Scientist: Which surface does the binder cover on this target, a dinitrogenase iron-molybdenum cofactor biosynthesis domain-containing protein from Paenibacillus? Here are the sequences.

Target: MRIAFASIDGRHIDGHFGLCTAFSIFELKGGRYRWLESRSVAERQDEAEHDCRMETRVQLIGDCTLLFVCSIGGEAEKRLRQEGIMTLKTESEAEIIPQLDRLLSLMKGDAPLWLLQALRRADKNK

Starting minibinder: DSEFAAYLAKYAEDDEELEEAKNSGDPEEIAEIAEKNADESEEAEELLWYAMIAYLLIYLNSP

The predicted pose of the binder on its target:
């Protein structure tokens, strides 16, 4: 299962989805997490349309199941939902690793069965 | 608990089985029924989606 974090420094969650310039990508597998890569939003000549900028970001993380951001607009959240990407809003400057640690702890023993089955369903659709 | 239940109640108006679960007031029962029916019902799938988000947000923000 792949998880995206809106993050410039690769340590803190510090982005608005529509304005962030980078995503840090992690994989949760086999009771562990690992960093995969940082994905930068390509610097391009300004496209006139808001939907093109949103769609670029949606496609950039299209292989992910979860997205952590500080803020996101309702339109972008709906678009991500259509791609099967769950958005989790955090406090500004929340740290990435503590979120991953808590998520692993949940999946190892604290999660109810319905949640584990739901997460497997979401992961299989990727 | 009441935060999770309130969140789910918002999304489960049109499904008879989900409606009965909502009336029980047990948020875990609601989520279990939604998971059971998610392949057959768009309402159940949508409810399950928001149940996952709510549970994760509450858990991740727990001390």
């Amino acid at each position: 299962m792949r998880i995206a974090f809106a993050s410039i420094d690769g340590r803190h969650i510090d982005g608005h989805f529509g304005l962030c310039t980078a995503f840090s990508i992690f994989e949760l597998k086999g009771g562990r997490y690992r960093w995969l890569e940082s994905r930068s939003v390509a610097e391009r000549q300004d496209e006139a349309e808001h939907d093109c900028r949103m769609e670029t970001r949606v496609q950039l993380i299209g292989d992910c199941t979860l997205l952590f951001v500080c803020s996101i607009g309702g339109e972008a959240e709906k678009r991500l939902r259509q791609e099967g990407i769950m958005t989790l809003k955090t406090e500004s400057e929340a740290e990435i690793i503590p979120q991953l640690d808590r998520l692993l702890s949940l999946m190892k023993g604290d999660a109810p069965l319905w949640l584990l089955q739901a997460l497997r369903r979401a992961d299989k659709n990727k | 608990d009441s935060e999770f239940a309130a969140y789910l109640a918002k999304y489960a108006e049109d499904d008879e089985e989900l409606e009965e679960a909502k009336n029980s007031g047990d948020p875990e029962e609601i989520a279990e029924i939604a998971e059971k029916n998610a392949d057959e019902s768009e309402e159940a799938e949508e409810l399950l989606w928001y149940a996952m988000i709510a549970y994760l947000l509450i858990y991740l923000n727990s001390p």

Colleague: It covers a largely hydrophobic patch of strands and helices, including Met86, Leu88, Trp114 and Leu115, bordered by Arg81, Arg102 and Arg121. The binder's third and fourth helices face it. Swaps are always in the binder, which ends at position 63, so higher numbers belong to the target. Every structure and outcome here is a computed prediction, with no laboratory measurement behind it.

Scientist: At the start, Ala31 touches target Trp114, Glu35 meets Trp114 and Gln117 and salt-bridges to Arg121, and Leu57 rests on Leu88. What is the verdict on A31G+E35Y+L57Q?

Colleague: Beneficial in the prediction, so this becomes the best design so far. Tyr35 lies against Gln117 and Ala118, while Gly31 only grazes Trp114. Gln57 keeps Leu88 and hydrogen-bonds to the Lys89 backbone. The ring and the polar anchor may both help, but their effects aren't separated.

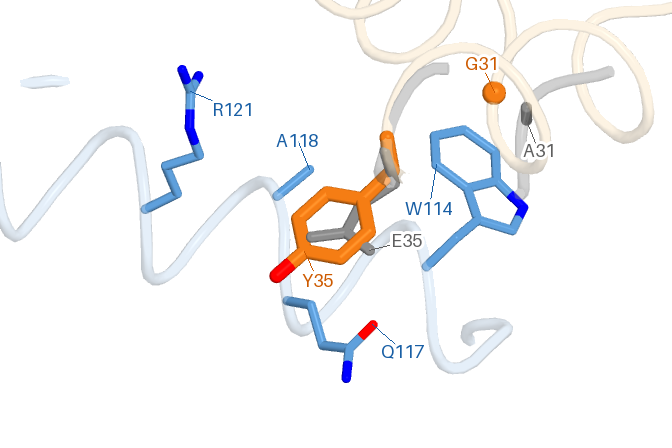
E35Y and A31G near target Trp114, Gln117 and Arg121, with old side chains gray, new ones orange and target residues blue. Only one of the repeated predictions is pictured each time, with dashes for its possible hydrogen bonds; a bond that most other predictions lack is treated as absent in the text.

Scientist: Glu45 now pairs with target Arg81 and Arg121, Glu46 with Arg81, and Ile53 touches Met86. Should we expect E45N+E46D+I53D to improve the binder?

Colleague: No, expect a decline. Asp46 keeps its salt bridge, but Asn45 only hydrogen-bonds to Arg121. Asp53 puts a charge against Met86 and near the like-charged Glu77, which probably costs something.

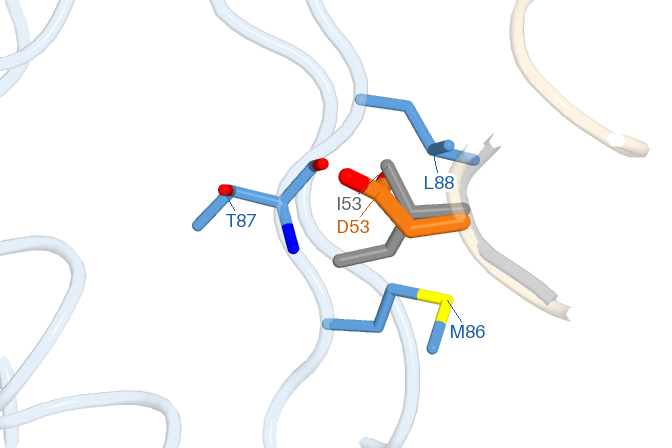
I53D beside target Met86, Thr87 and Leu88.

Scientist: Leu56 and Gln57 both touch target Leu88. How would you characterise E45K+L56W+Q57E, which also replaces the arginine-pairing Glu45?

Colleague: Predicted binding is severely impaired, with no reliable placement of the binder. Lysine might repel the arginines, and tryptophan might crowd Leu88.

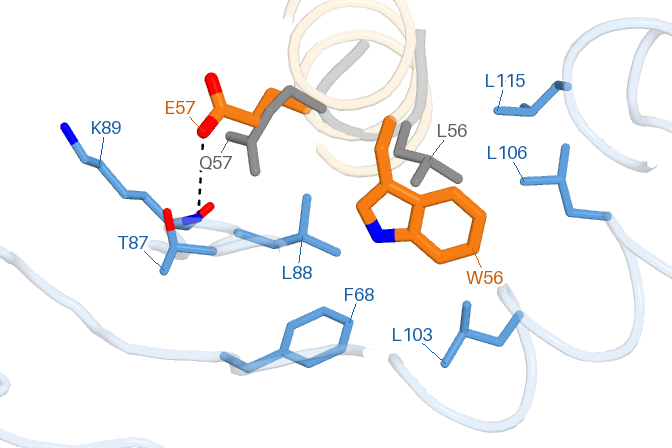
L56W and Q57E near target Leu88, Lys89 and Leu106.

Scientist: Ala38 skims target Arg121, Trp49 covers Arg81 and Gly84 through Met86, and Leu56 meets Leu88. Your verdict on A38W+W49Y+L56V?

Colleague: Strongly detrimental, as modelled. Val56 adds Leu106 and Leu115, and Tyr49 trades Gly84 for a hydrogen bond to the Ile85 backbone. Trp38 leans on Arg121, which loses its salt bridges to binder Asp39 and Glu45. The bulky ring may be displacing those partners.

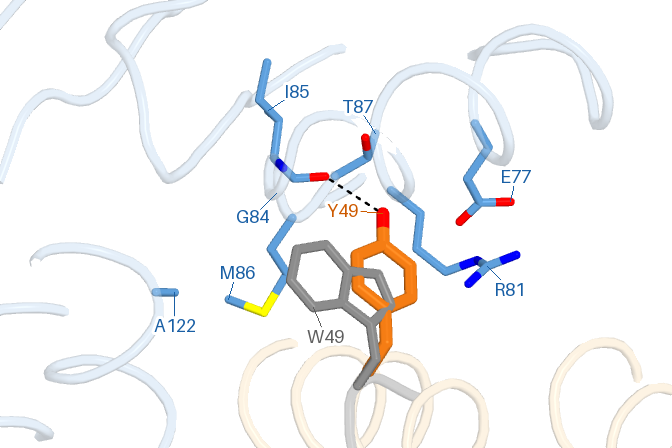
W49Y beside target Arg81, Ile85 and Met86.

Scientist: Tyr55 sits against target Pro112, Trp114 and Leu115, Leu56 against Leu88, and Leu60 against Phe68, Arg102 and Leu103. Would Y55F+L56I+L60I help?

Colleague: No, expect no meaningful change, so it isn't kept. Phe55 and Ile56 reach Leu106, and Ile56 also Leu115. But Ile60 loses Leu103, and binder Ser62 loses its hydrogen bond to Arg102. Gains and losses may cancel.

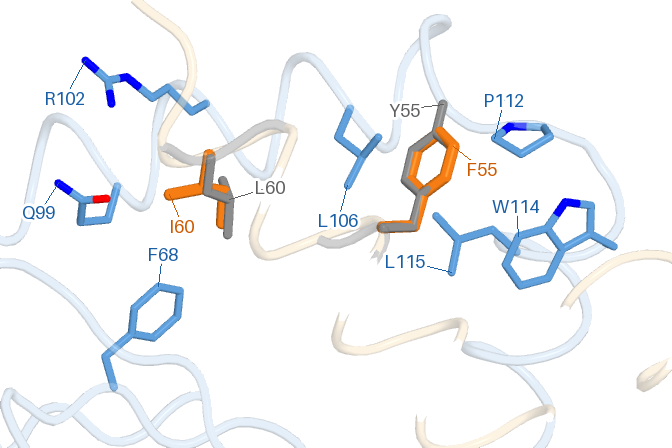
Y55F and L60I near target Phe68, Leu106 and Trp114.

Scientist: Glu46 pairs with target Arg81, Leu48 touches Trp114 and Ala118, and Ser62 hydrogen-bonds to Arg102. Characterise E46V+L48V+S62T.

Colleague: Predicted binding is impaired. All three new residues hardly reach their partners, and binder Tyr55 loses Trp114. Valine can't form the salt bridge at 46 and looks too short at 48.

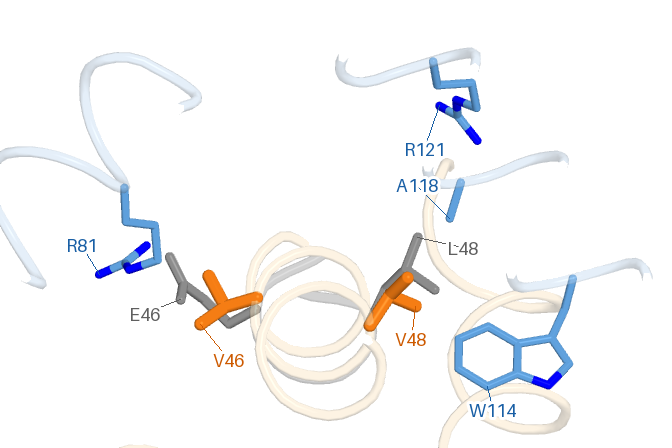
L48V and E46V near target Arg81, Trp114 and Ala118.

Scientist: Met52 nestles among target Met86, Leu115, Ala118 and Leu119. Glu45 has its arginines, and Leu60 sits by Phe68. The verdict on E45L+M52Y+L60M?

Colleague: Very detrimental in the prediction, which finds no convincing bound arrangement. A rigid tyrosine may not fit where flexible methionine does, though the charge at 45 is also gone.

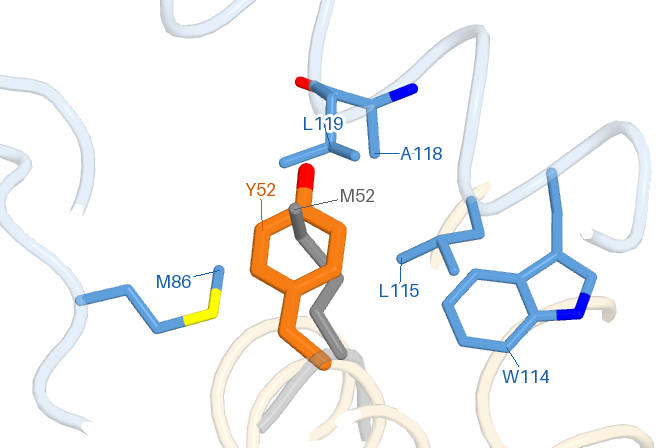
M52Y among target Met86, Leu115, Ala118 and Leu119.

Scientist: Tyr35 covers target Gln117 and Ala118, and Ala51 just brushes Trp114. If we introduced Y35H+A51L, should we expect improvement?

Colleague: No, a decline is predicted. Leu51 does reach Trp114, but His35 gives up Ala118 and binder Gln57 no longer nestles against Lys89. The smaller, more polar ring may cover the target helix less well.

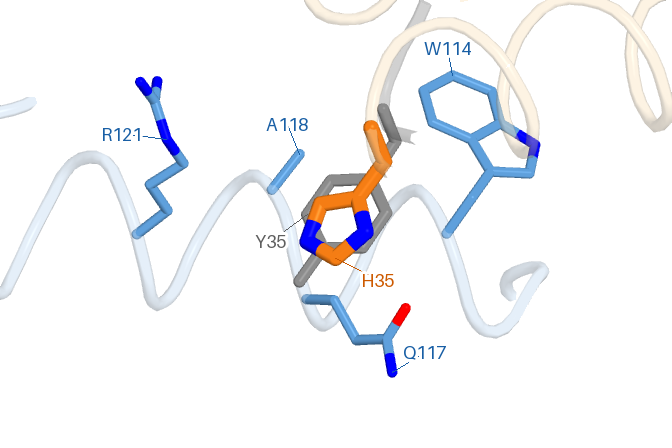
Y35H beside target Gln117 and Ala118.

Scientist: Met52 occupies its hydrophobic hollow, and Gln57 bonds to the target's Lys89 backbone. What is the binding outcome of M52Y+Q57W?

Colleague: Greatly impaired, by prediction, with no dependable docking. M52Y has now appeared in two such variants, which casts suspicion on it, although Trp57 also removes glutamine's amide.

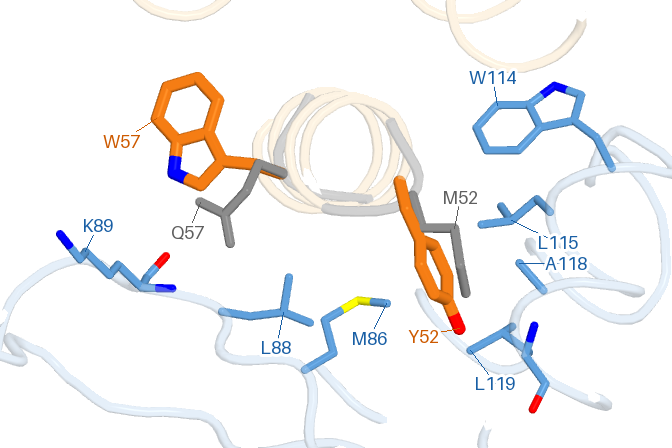
M52Y and Q57W near target Met86, Lys89 and Leu115.

Scientist: Tyr55 and Leu56 face target Trp114 and Leu88 respectively, and Glu45 faces the arginines. Your verdict on E45I+Y55E+L56K?

Colleague: Highly detrimental, as computed, and the binder's position is unresolved. Burying charges against a hydrophobic patch would be costly, and isoleucine can't pair with arginine.

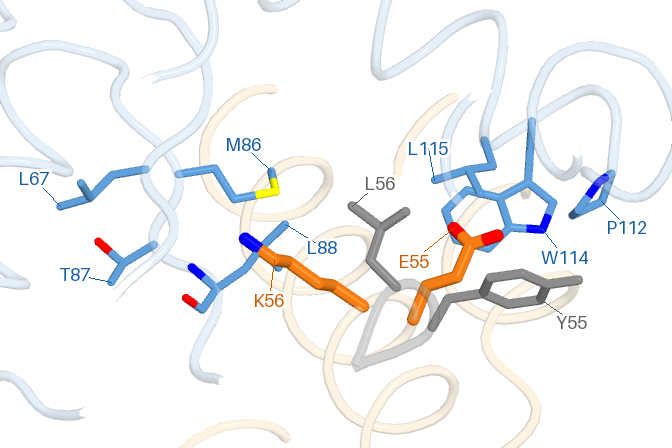
L56K and Y55E overlaid on the earlier design's pose, near target Leu88, Trp114 and Leu115.

Scientist: Glu28 touches target Pro112 and hydrogen-bonds to Trp114, Ala38 skims Arg121, and Glu46 pairs with Arg81. Should E28N+A38S+E46D improve things?

Colleague: No, expect little difference, and it isn't kept. Asn28 and Asp46 preserve the polar links. Ser38 hydrogen-bonds to Arg121 while Glu45 lets go of it, perhaps an even trade. E46D seems tolerable, pointing to the other swaps in round two.

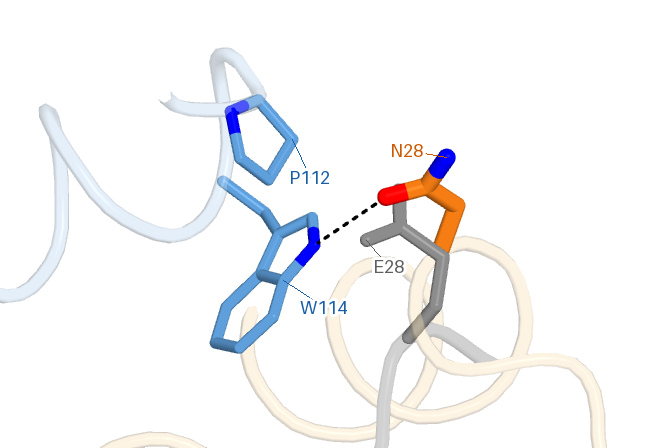
E28N beside target Pro112 and Trp114.

Scientist: Tyr35 lies on target Gln117 and Ala118, Leu48 on Trp114 and Ala118, and Ala51 close to Trp114. Characterise Y35F+L48F+A51K.

Colleague: Predicted binding is badly impaired, and no trustworthy complex emerges. A larger ring and a long charged chain might overcrowd Trp114.

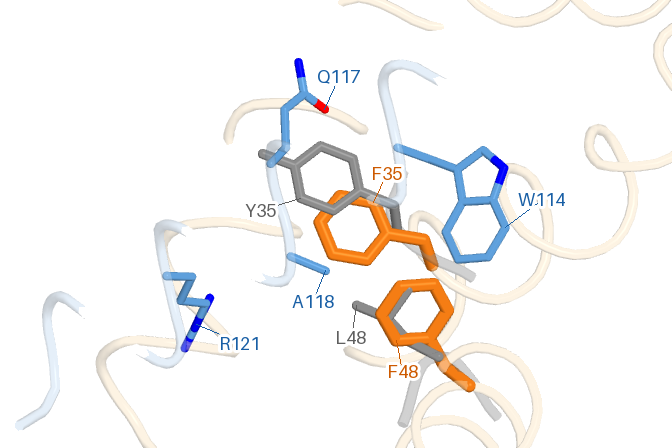
Y35F and L48F near target Trp114, Gln117 and Ala118.

Scientist: Tyr59 touches target Leu106 and hydrogen-bonds to Asp110, while Glu28 and Ala51 flank Trp114. The verdict on E28R+A51K+Y59F?

Colleague: Markedly detrimental in the prediction, again without a credible placement. A51K recurs, suggesting lysine suits that spot poorly, but it never appears alone.

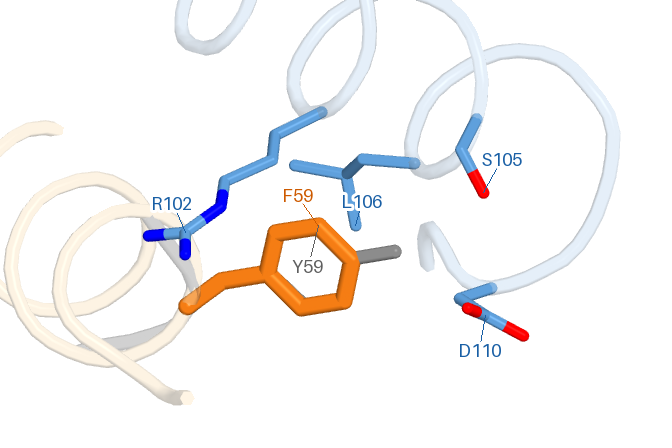
Y59F near target Arg102, Leu106 and Asp110.

Scientist: Glu32 and Leu48 touch target Trp114, and Tyr59 has its bond to Asp110. Would E32D+L48M+Y59F be an improvement?

Colleague: No, expect a decline. Asp32 keeps Trp114, but Met48 leaves it, meeting Ala118 and Arg121. Phe59 touches Arg102 and Leu106 yet lacks the hydroxyl for Asp110. Either loss could matter. The binder still docks, so Y59F alone probably doesn't explain the previous round.

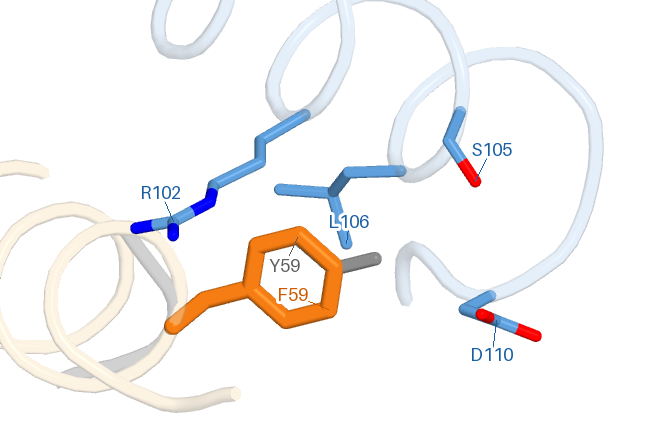
Y59F beside target Ser105, Leu106 and Asp110.

Scientist: Glu32 and Tyr55 meet target Trp114, and Leu60 meets Phe68, Arg102 and Leu103. What outcome do you get for E32A+Y55F+L60I?

Colleague: Impaired binding, as modelled. Ala32 and Phe55 keep their partners, but Ile60 retains only Phe68 and a backbone hydrogen bond to Arg102. Y55F+L60I was neutral alongside L56I, so either that swap compensated or E32A hurts.

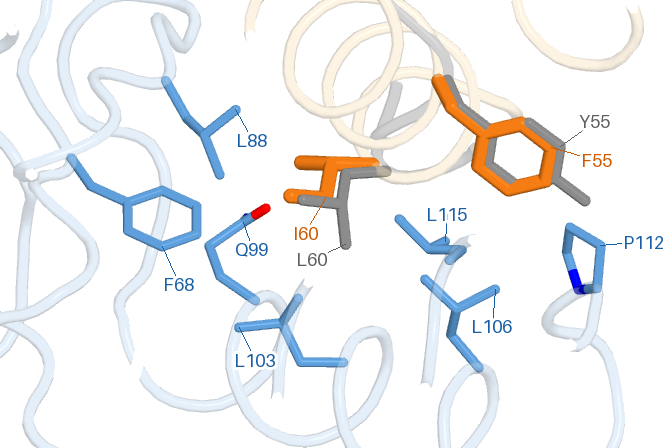
L60I and Y55F near target Phe68, Leu103 and Leu115.

Scientist: Glu28 contacts target Pro112 and Trp114, and Trp49 spans Arg81 and Gly84 through Met86. Your verdict on E28S+W49F?

Colleague: Beneficial, by prediction, making this the best design so far. Phe49 keeps all of tryptophan's partners, Ser28 only skims its neighbours, and binder Met52 gains Trp114. Smaller side chains may let the binder settle better, though the contacts don't clearly explain the gain.

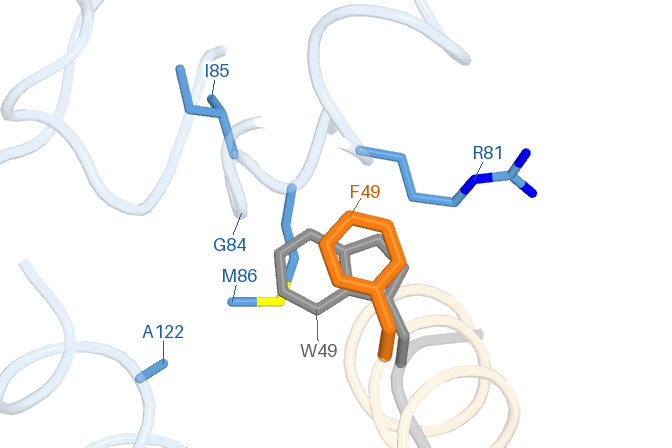
W49F against target Arg81, Gly84, Ile85 and Met86.

Scientist: Glu46 now only grazes target Arg81, while Tyr55 still covers Trp114 and Leu115, and Leu60 covers Phe68 and Leu103. Should we expect E46T+Y55R+L60S to help?

Colleague: No, expect a steep decline, with the docking left uncertain. Arginine brings charge to a hydrophobic surface and serine is too small to replace leucine, probably undoing both contacts.

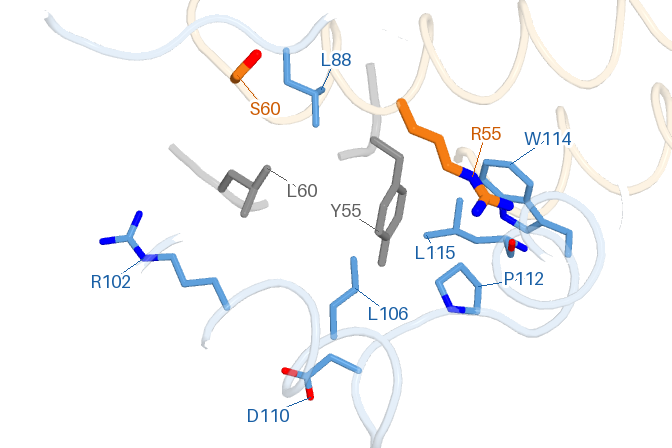
Y55R and L60S superimposed on the earlier design's pose, near target Arg102, Leu106 and Trp114.

Scientist: Asn23 and Glu40 have no lasting target contact, and Glu45 pairs with Arg121. Characterise N23E+E40K+E45D.

Colleague: Predicted binding is essentially unchanged, so it isn't kept. Glu23 and Lys40 stay off the interface, and Asp45 preserves the salt bridge. Charge seems to matter more than length at 45.

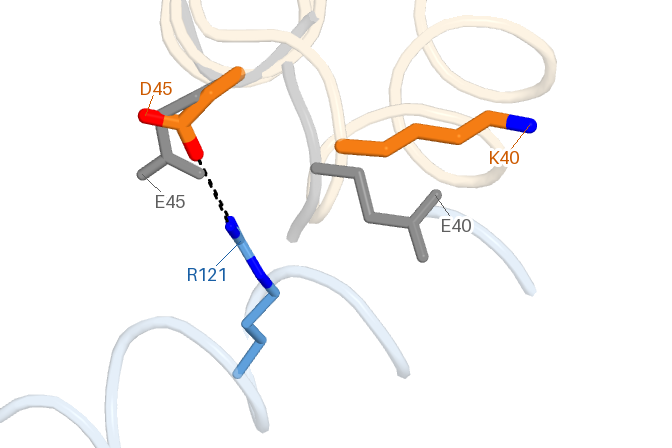
E45D and E40K with target Arg121.

Scientist: Pro27 brushes target Trp114, Leu56 touches Leu88, and Pro63 has no steady partner. The verdict on P27L+L56I+P63N?

Colleague: Beneficial in the prediction, and carried forward. Leu27 still only brushes Trp114. Ile56 extends to Leu106 and Leu115, and Asn63 takes over from Leu60 in making a backbone hydrogen bond with Arg102. Fuller packing may help, but Val56 reached the same leucines in a much poorer variant, so the credit stays with the combination.

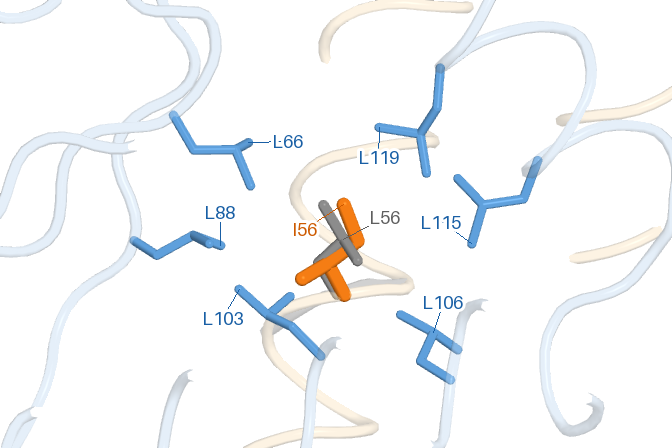
L56I among target Leu88, Leu106 and Leu115.

Scientist: Which design is best overall?

Colleague: That last one, combining A31G+E35Y+L57Q, E28S+W49F and P27L+L56I+P63N. It is predicted to be far better than the start, with a confidently modelled interface.

Its sequence is: DSEFAAYLAKYAEDDEELEEAKNSGDLSEIGEIAYKNADESEEAEELLFYAMIAYIQIYLNSN

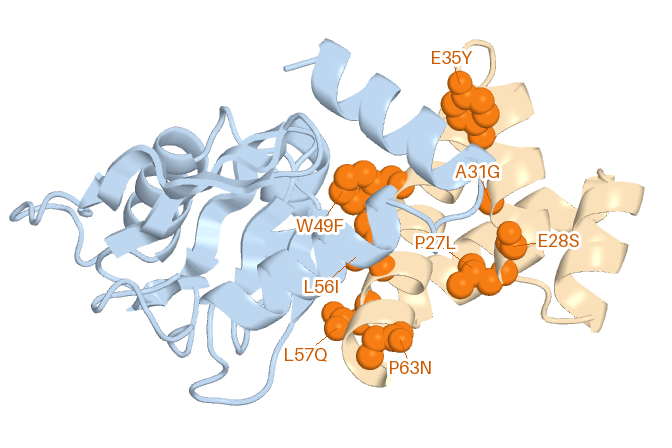
The whole final complex, with the target pale blue, the binder pale orange and side chains that differ from the start as orange spheres.

Scientist: So what does this target want from a binder?

Colleague: The predictions favor a closely fitted hydrophobic face on the fourth helix. That means Leu48 against target Trp114 and Ala118, Phe49 over Gly84 through Met86, flexible Met52 and nonpolar Ile53 by Met86, an aromatic ring at 55 by Trp114, Ile56 among the leucines, and Leu60 on Phe68 and Leu103.

Around that face, they favor Tyr35 on Gln117 and Ala118, an acid at 45 for Arg121, Gln57 for the Lys89 backbone, and Tyr59 for Asp110. In the final model, Ser28 also hydrogen-bonds to Trp114 and Asn63 to Arg102.

They disfavor charges at 51, 53, 55 and 56, bulky rings at 38, 52 and 56, and shortening 48 or 60. Since every swap comes with others, these preferences remain inferences from combinations.